# Shaping a minibinder for SsrA-binding protein

The starting design is a helical minibinder of 75 residues that rests its first and third helices against SsrA-binding protein from Acholeplasma laidlawii.

Starting design: MSAEEVAAYLRGMELVLARLESPRSRRRGRRLIARARREAERARDDPERLFLTLWDALDALSDEYMEDLRERRRR

Target: MKIITQNKKAHFEYFIEQKFVAGIKLQGSEVKSIRAGKCSINEAYITFRNGEVFILNMHIAKFDASSIFNHEETRTRKLLLNRSEIDKLMGAQTRDGMTIIPLTVELHEGLIKVVIALAKGKKLFDKRETIKERDIKREQQQSLKGKMR

A model of the two together, with the target as the first chain:
């Protein structure tokens, strides 16, 4: 098992109460880009539609090869969980007011998995620091992009 | 990593520690934080290593918190 990328803000914005390992429905070009480490979940969020789970704003860079089958970088992607897990996530969100956030993209024995979590936001009075930290994160991402390539 | 981001991770660790109730979780949490501070100091000039150190430490603390919550629910 290998971590491909982390949600940089997850642990300082939220208390993590439970984790789930989800599959993700991907196109072949997306798999190649993720294996190369060219993806981000820092702005991603989880939504439900018709009893199914989706990840939005997950960025996966286009694969370098010219191909008519390349993907849209931030298209909506379906997460794969069993029914009992989906029901638990939906119940916790609607009944308990919990948030669902992505934590990591991982490689499990050749398969790409997304770890998501049931989470509670940390205290409301930290809102000023969260906004400041988001602005710093954006600046740091610009620096990392320049250094990593 | 900026100094503000480092402070955010360290503050996050202390917030999790403050919510731990079981003596085992609190001991393990304090050890995790102490180790994270030492390793972060060694990595202070390597922004990528510093980030991974702090992220991994806070992730491990979250695991302690989840175990602590499971113990409470069994009472």
């Amino acid at each position: 098992m290998k971590i491909i990328t982390q949600n940089k803000k997850a642990h300082f914005e939220y208390f993590i109460e439970q984790k789930f390992v989800a599959g993700i429905k991907l196109q072949g070009s997306e798999v190649k880009s993720i294996r190369a480490g060219k993806c981000s979940i820092n702005e991603a969020y989880i939504t439900f539609r018709n009893g199914e789970v989706f990840i939005l704003n997950m960025h996966i860079a286009k694969f370098d090869a010219s191909s008519i089958f390349n993907h849209e970088e931030t298209r909506t992607r379906k997460l794969l969980l069993n029914r009992s897990e989906i029901d638990k996530l939906m119940g916790a969100q609607t009944r308990d007011g919990m948030t669902i956030i992505p934590l990591t993209v991982e490689l499990h024995e050749g398969l790409i998995k997304v770890v998501i979590a049931l989470a509670k936001g940390k205290k409301l009075f930290d809102k000023r620091e969260t906004i400041k930290e988001r602005d710093i994160k954006r600046e740091q991402q610009q620096s990392l992009k320049g250094k990593m390539r | 990593m900026s100094a503000e981001e480092v402070a955010a991770y360290l503050r996050g660790m202390e917030l999790v520690l403050a919510r731990l109730e079981s003596p085992r979780s609190r001991r393990r949490g304090r050890r995790l934080i102490a180790r994270a501070r030492r390793e972060a100091e060694r990595a202070r000039d390597d922004p990528e290593r510093l980030f991974l150190t702090l992220w991994d430490a806070l992730d491990a603390l979250s695991d302690e918190y989840m175990e602590d919550l499971r113990e409470r629910r069994r009472r």

Every structure and effect on binding here is a computed estimate, not a measurement.

Binder helix 1 lies over the target's F12 and F15. Helix 3 covers target H11 and the strand from F15 to K19, pairing charges with E17 and K19. Each mutant is built from the current lead, initially the starting design, and compared with it. Replacement positions always refer to the binder.

## Y to A at position 65

Problem: Binder Y65 rests against target F15 and I16. What happens with alanine there?

Solution: The modelled interface deteriorates sharply, and no reliable pose emerges. A methyl group probably cannot supply the packing that the ring provides.

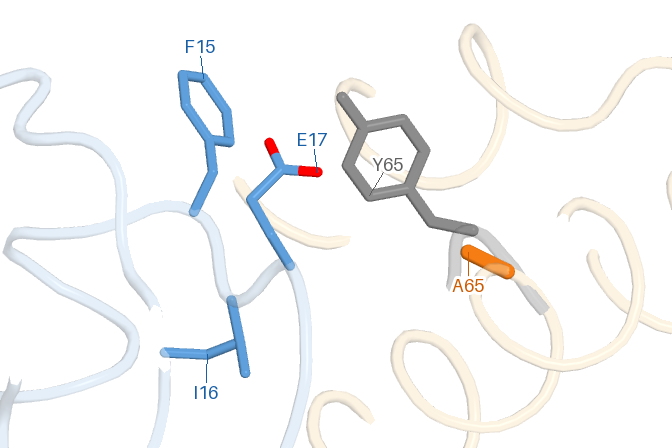
Y to A at position 65 near target F15, I16 and E17, with the old side chain gray, the new orange and target residues blue. In every panel, a dashed line is a polar contact in that particular model; the text follows the consensus of the predictions, so the two can differ.

## F to M at position 51, D to F at position 59

Problem: Binder F51 touches target Q6 and K8, while D59 hydrogen-bonds to target H11 and pairs with K19. How do methionine and phenylalanine fare?

Solution: The modelled interface deteriorates greatly, leaving the binder's placement uncertain. Phenylalanine cannot make aspartate's polar bonds, a plausible cause, though either replacement could contribute.

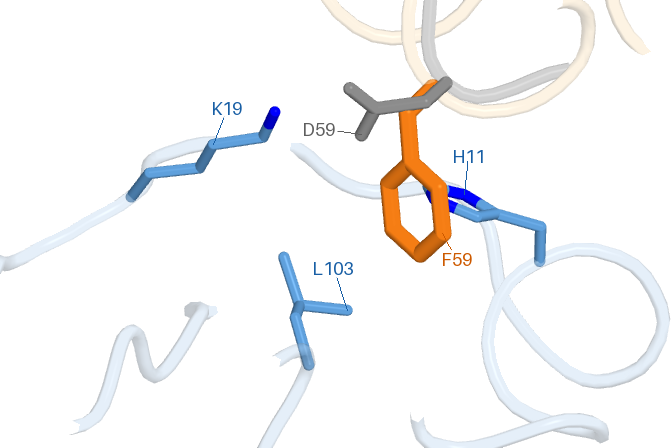
D to F at position 59, overlaid on the earlier pose, near target H11, K19 and L103.

## D to L at position 63, L to Y at position 69

Problem: Binder D63 forms a salt bridge with target K19, and L69 meets target E17. What do leucine and tyrosine do?

Solution: Together they make the modelled interface deteriorate severely, with no dependable pose. The lost charge or the added bulk may be responsible.

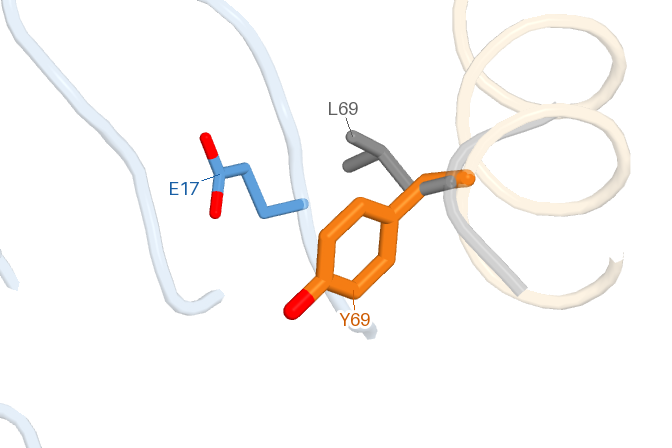
L to Y at position 69, overlaid on the earlier pose, beside target E17.

## D to W at position 63, Y to H at position 65

Problem: Binder D63 pairs with target K19, and Y65 covers target F15 and I16. What follows from tryptophan and histidine?

Solution: The modelled interface deteriorates steeply, and the pose is unresolved. Removing the acid and shrinking the ring could both matter.

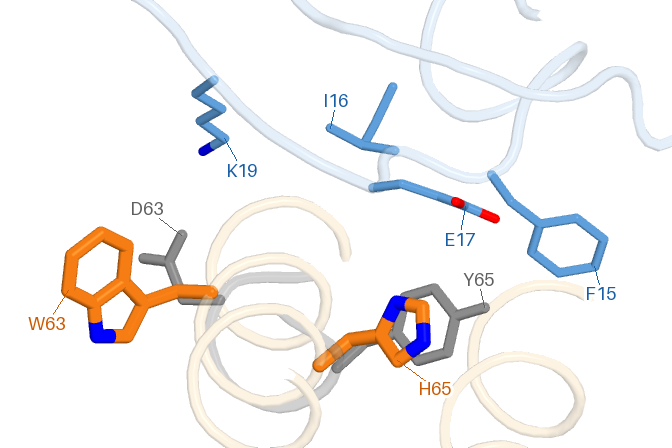
Y to H at position 65 and D to W at position 63, near target F15, I16, E17 and K19.

## D to Q at position 59

Problem: Binder D59 engages target H11 and K19. How does glutamine compare?

Solution: With this replacement alone, the modelled interface deteriorates greatly and no pose is trustworthy. Glutamine can hydrogen-bond but is longer and neutral, suggesting that aspartate's charge or short reach matters.

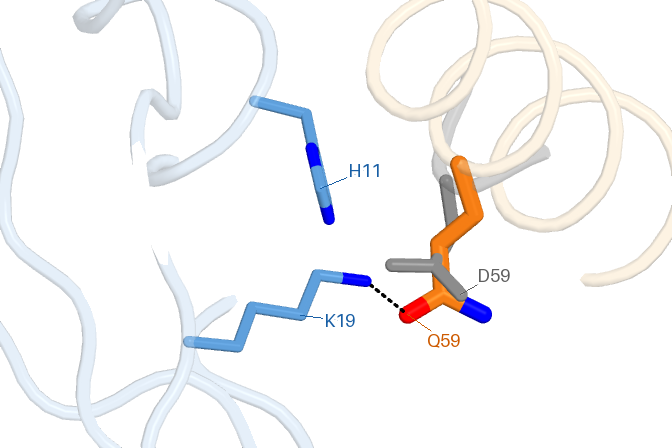
D to Q at position 59, beside target H11 and K19.

## R to F at position 19

Problem: Binder R19 leans on target F15. What does phenylalanine bring?

Solution: The modelled interface deteriorates. The ring contacts target F15 and R134, and the binder shifts, perhaps into a poorer overall fit.

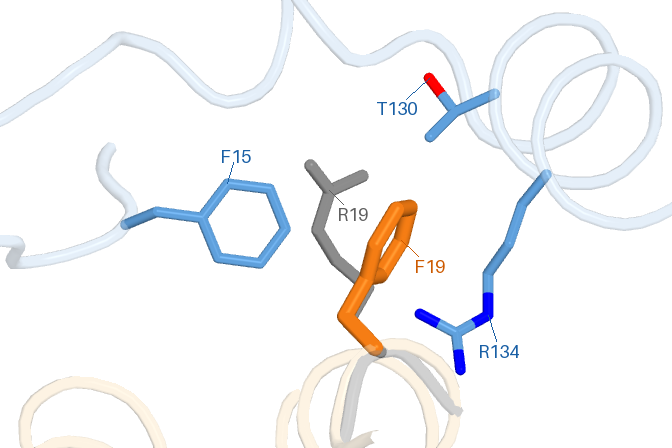
R to F at position 19 near target F15, T130 and R134, with the old binder overlaid on the new pose.

## Y to F at position 9, G to A at position 12, M to I at position 66

Problem: Binder Y9 touches target F12 and hydrogen-bonds to the K8 backbone. Binder G12 grazes target K122, and M66 spans target I16 through K19. How do phenylalanine, alanine and isoleucine perform?

Solution: The modelled interface improves greatly, and this mutant becomes the current lead. Binder F9 stays on target F12 without the hydrogen bond, A12 brushes target H11, F12 and K122, and I66 keeps the strand contacts. Binder W55 gains target K8, while binder A8 and R73 lose their partners. Alanine may steady the helix, and isoleucine is less flexible than methionine, but their effects cannot be separated.

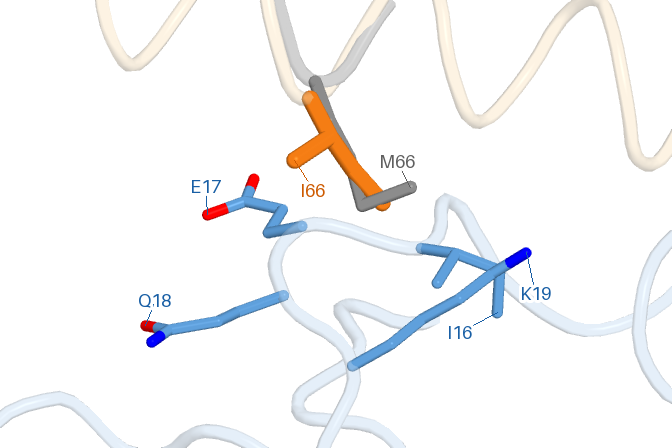
M to I at position 66, against target I16, E17, Q18 and K19.

## L to F at position 52, L to M at position 58, Y to F at position 65

Problem: Binder L52 skims target Q6, L58 touches target H11, and Y65 now meets target I16 and hydrogen-bonds to E17. What results from phenylalanine, methionine and phenylalanine?

Solution: This time the modelled interface deteriorates. Binder F52 settles on target Q6 and M58 retains target H11, but F65 hardly reaches the strand. That looser contact may contribute.

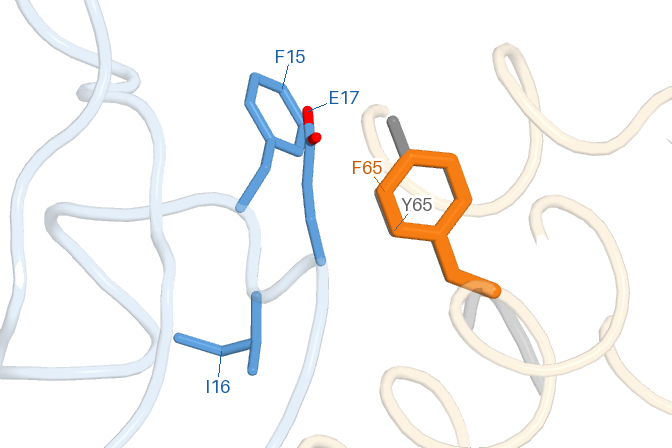
Y to F at position 65, near target F15, I16 and E17.

## A to D at position 12, Y to K at position 65, I to Y at position 66

Problem: Binder A12 brushes target H11, F12 and K122, while binder Y65 and I66 cover the strand. What happens with aspartate, lysine and tyrosine?

Solution: The modelled interface deteriorates. Binder D12 and K65 form salt bridges with target K122 and E17, but Y66 contacts only target Q18. The pose shifts, and binder L15 and R19 leave target F15. Lost packing seems to outweigh the new charge pairs.

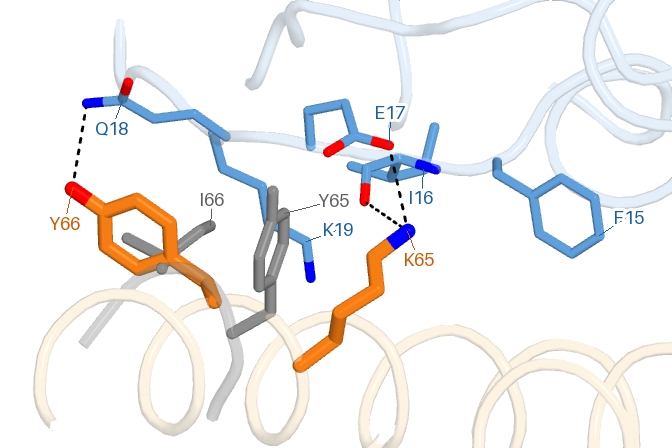
I to Y at position 66 and Y to K at position 65, along target F15 through K19.

## E to Y at position 4, I to D at position 66

Problem: Binder E4 has no lasting target contact, whereas I66 spans target I16 through K19. How do tyrosine and aspartate fare?

Solution: The modelled interface deteriorates drastically, without a credible pose. The likelier cause is placing a charge at a packing position beside the target's acidic E17.

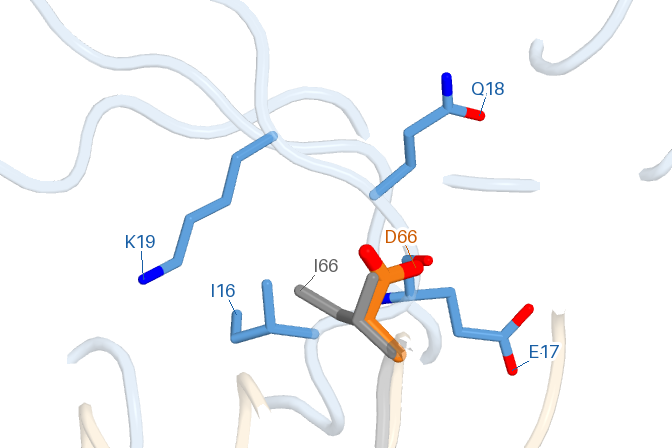
I to D at position 66, overlaid on the earlier pose, near target I16 through K19.

## F to Y at position 9, V to I at position 16, F to R at position 51

Problem: Binder F9, V16 and F51 touch target F12, F15 and K8, respectively. What do tyrosine, isoleucine and arginine do?

Solution: The modelled interface holds about level, and the current lead stays. Binder Y9 and I16 keep those contacts. Binder R51 hydrogen-bonds to target Q6 but sits by the positive K8, effects that may cancel. Binder Y65 also loses its contact with target I16 and hydrogen bond to E17.

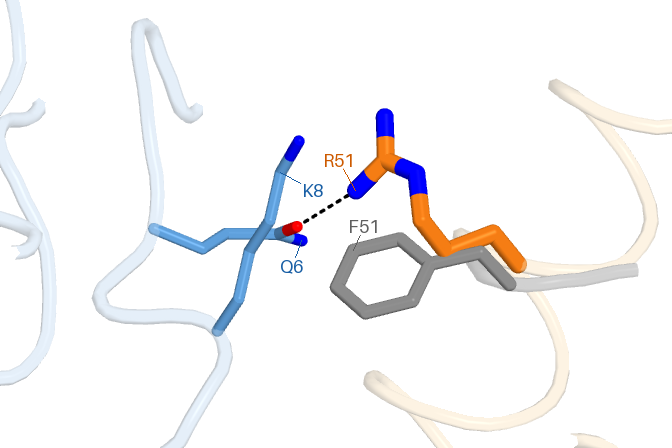
F to R at position 51, beside target Q6 and K8.

## W to I at position 55

Problem: Binder W55 nestles among target Q6, K8, H11 and T104 and hydrogen-bonds to the N7 backbone. How does isoleucine compare?

Solution: Here the modelled interface deteriorates. Isoleucine only grazes target Q6 and K8, so tryptophan's broad ring and NH donor are probably missed.

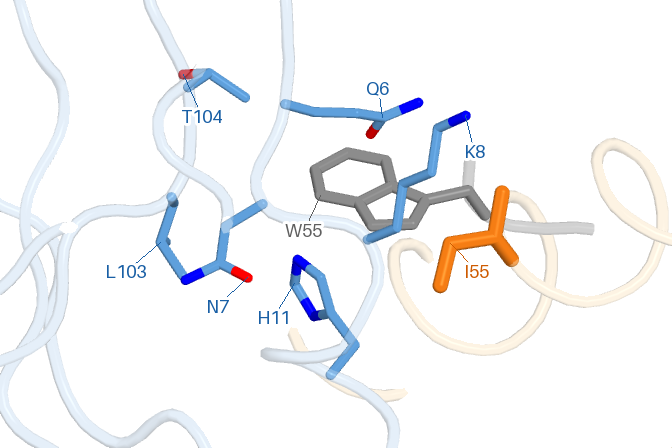
W to I at position 55, among target Q6, N7, K8, H11 and T104.

## L to F at position 10

Problem: Binder L10 makes no consistent contact with the target. What follows from phenylalanine?

Solution: The modelled interface improves, making this mutant the current lead. Binder F10 also lacks a steady partner, though binder R73 regains its salt bridge with target E17. Direct contacts do not explain the gain; packing within the binder might.

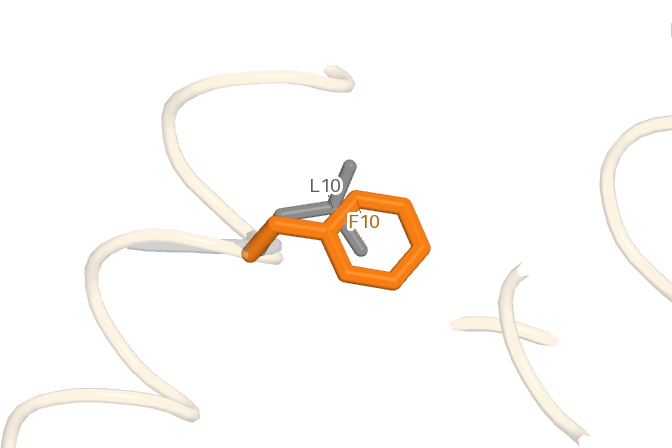
L to F at position 10, with the old binder overlaid on the new pose and no target residue close enough to draw.

## V to I at position 16, L to R at position 52, I to F at position 66

Problem: Binder V16 touches target F15, L52 skims target Q6, and I66 covers the strand. How do isoleucine, arginine and phenylalanine perform?

Solution: The modelled interface deteriorates severely, and the pose becomes uncertain. Isoleucine at 16 is tolerated in an earlier combination, so suspicion falls on the charge at 52 or the ring at 66.

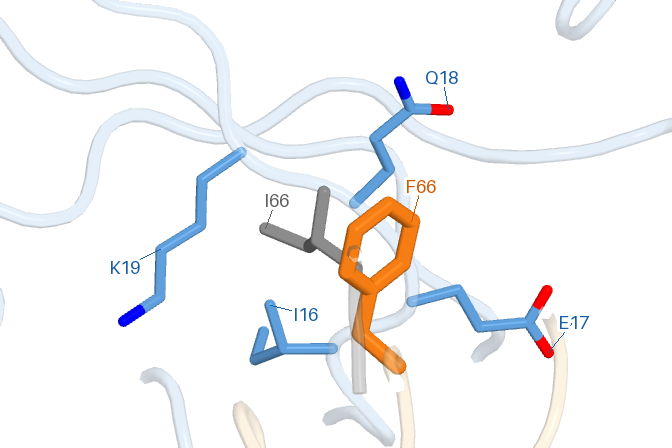
I to F at position 66, near target I16 through K19.

## L to E at position 15, L to V at position 58

Problem: Binder L15 lies against target F15, and L58 against target H11. What happens with glutamate and valine?

Solution: The modelled interface improves, and both replacements enter the current lead. Binder E15 still touches target F15 and adds a salt bridge with K122. Binder V58 keeps target H11, and A8 returns to target F12. Adding a charge pair without sacrificing packing plausibly helps, though valine may contribute too.

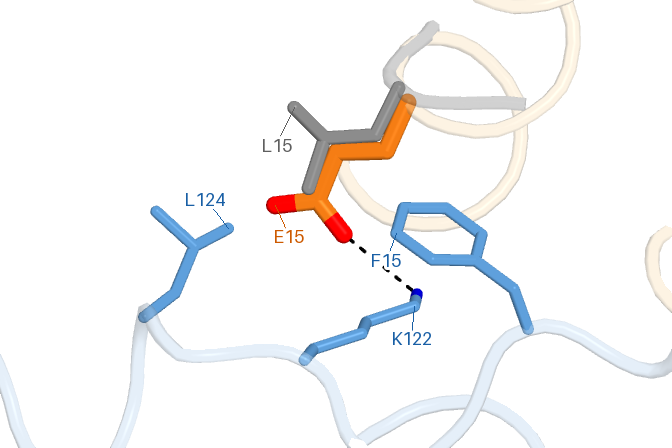
L to E at position 15, near target F15, K122 and L124.

## S to H at position 62

Problem: Binder S62 hydrogen-bonds to target H11 and touches target I16. What does histidine bring?

Solution: The modelled interface is essentially unchanged, so serine stays. Histidine keeps the hydrogen bond, adds one to the target's I16 backbone and rests against H11, F15 and I16. The cost of fitting a larger residue may offset these contacts.

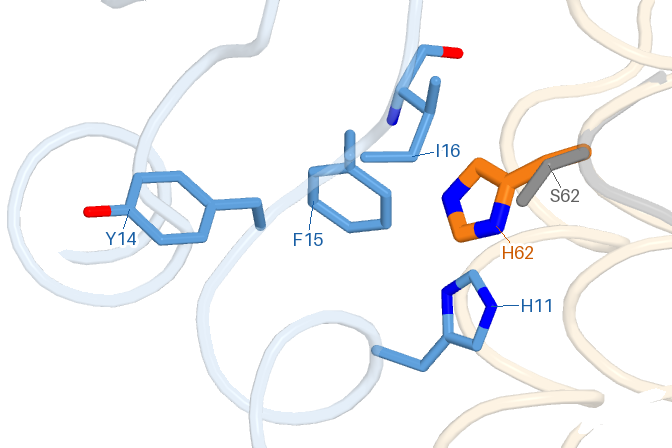
S to H at position 62, among target H11, Y14, F15 and I16.

## W to N at position 55, S to R at position 62

Problem: Binder W55 and S62 both meet target H11, along with target T104 and I16, respectively. How do asparagine and arginine fare?

Solution: The modelled interface deteriorates sharply, with no reliable placement. Losing tryptophan probably hurts again, and the long arginine may crowd the site.

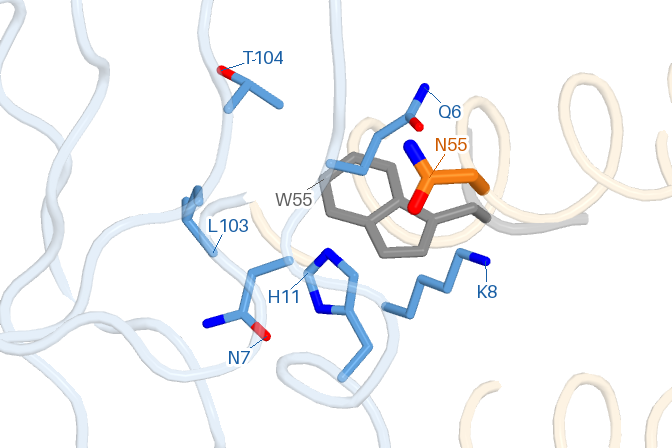
W to N at position 55, overlaid on the earlier pose, near target Q6, N7, K8, H11 and T104.

## E to F at position 15, D to E at position 63

Problem: Binder E15 touches target F15 and pairs with K122, while D63 pairs with target K19. What results from phenylalanine and glutamate?

Solution: The modelled interface deteriorates greatly. The new ring touches target F15 but cannot form the salt bridge. Binder E63 keeps target K19, while S62 loses its hydrogen bond to target H11. Either missing bond could contribute.

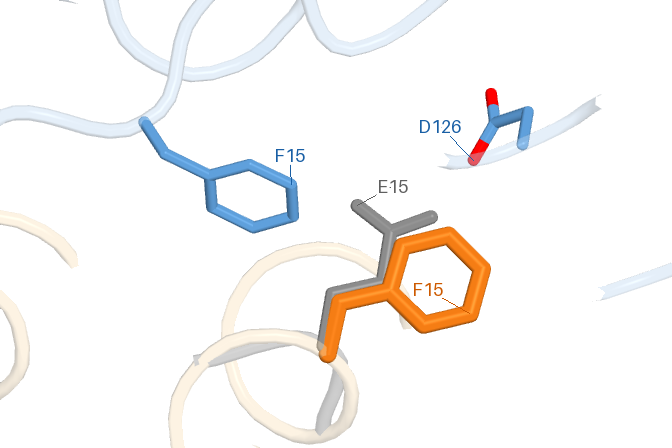
E to F at position 15 near target F15 and D126, with the old binder overlaid on the new pose.

## The final design

The best design carries Y to F at position 9, L to F at position 10, G to A at position 12, L to E at position 15, L to V at position 58 and M to I at position 66. Its modelled interface improves greatly on the start and is predicted with confidence.

Final sequence: MSAEEVAAFFRAMEEVLARLESPRSRRRGRRLIARARREAERARDDPERLFLTLWDAVDALSDEYIEDLRERRRR

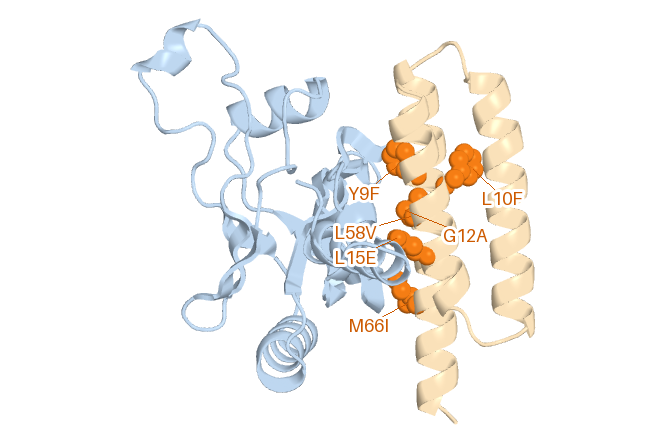
The final complex, with the target pale blue, the binder pale orange and side chains that differ from the start as orange spheres.

## What this target wants from a binder

On helix 3, the predictions favor tryptophan at 55 for the patch around target H11, and aspartate at 59 to link H11 with K19. Serine or histidine suits 62. Evidence from combined replacements supports aspartate at 63 and compact nonpolar residues at 58 and 66. Tyrosine at 65 is worth retaining, although it has no firm contact in the final model.

On helix 1, they favor nonpolar cover for target F12 and F15 from positions 8, 9 and 16, arginine over phenylalanine at 19, and phenylalanine at 10, outside the contact surface. Alanine at 12 and a glutamate at 15 that reaches target K122 both belong to favorable combinations.

The predictions argue against shrinking 55 or 65 and against neutralizing 59. Combinations that remove the acid at 15 or 63, or put a ring or an acid at 66, also fare poorly. New contacts appear most useful when existing packing survives.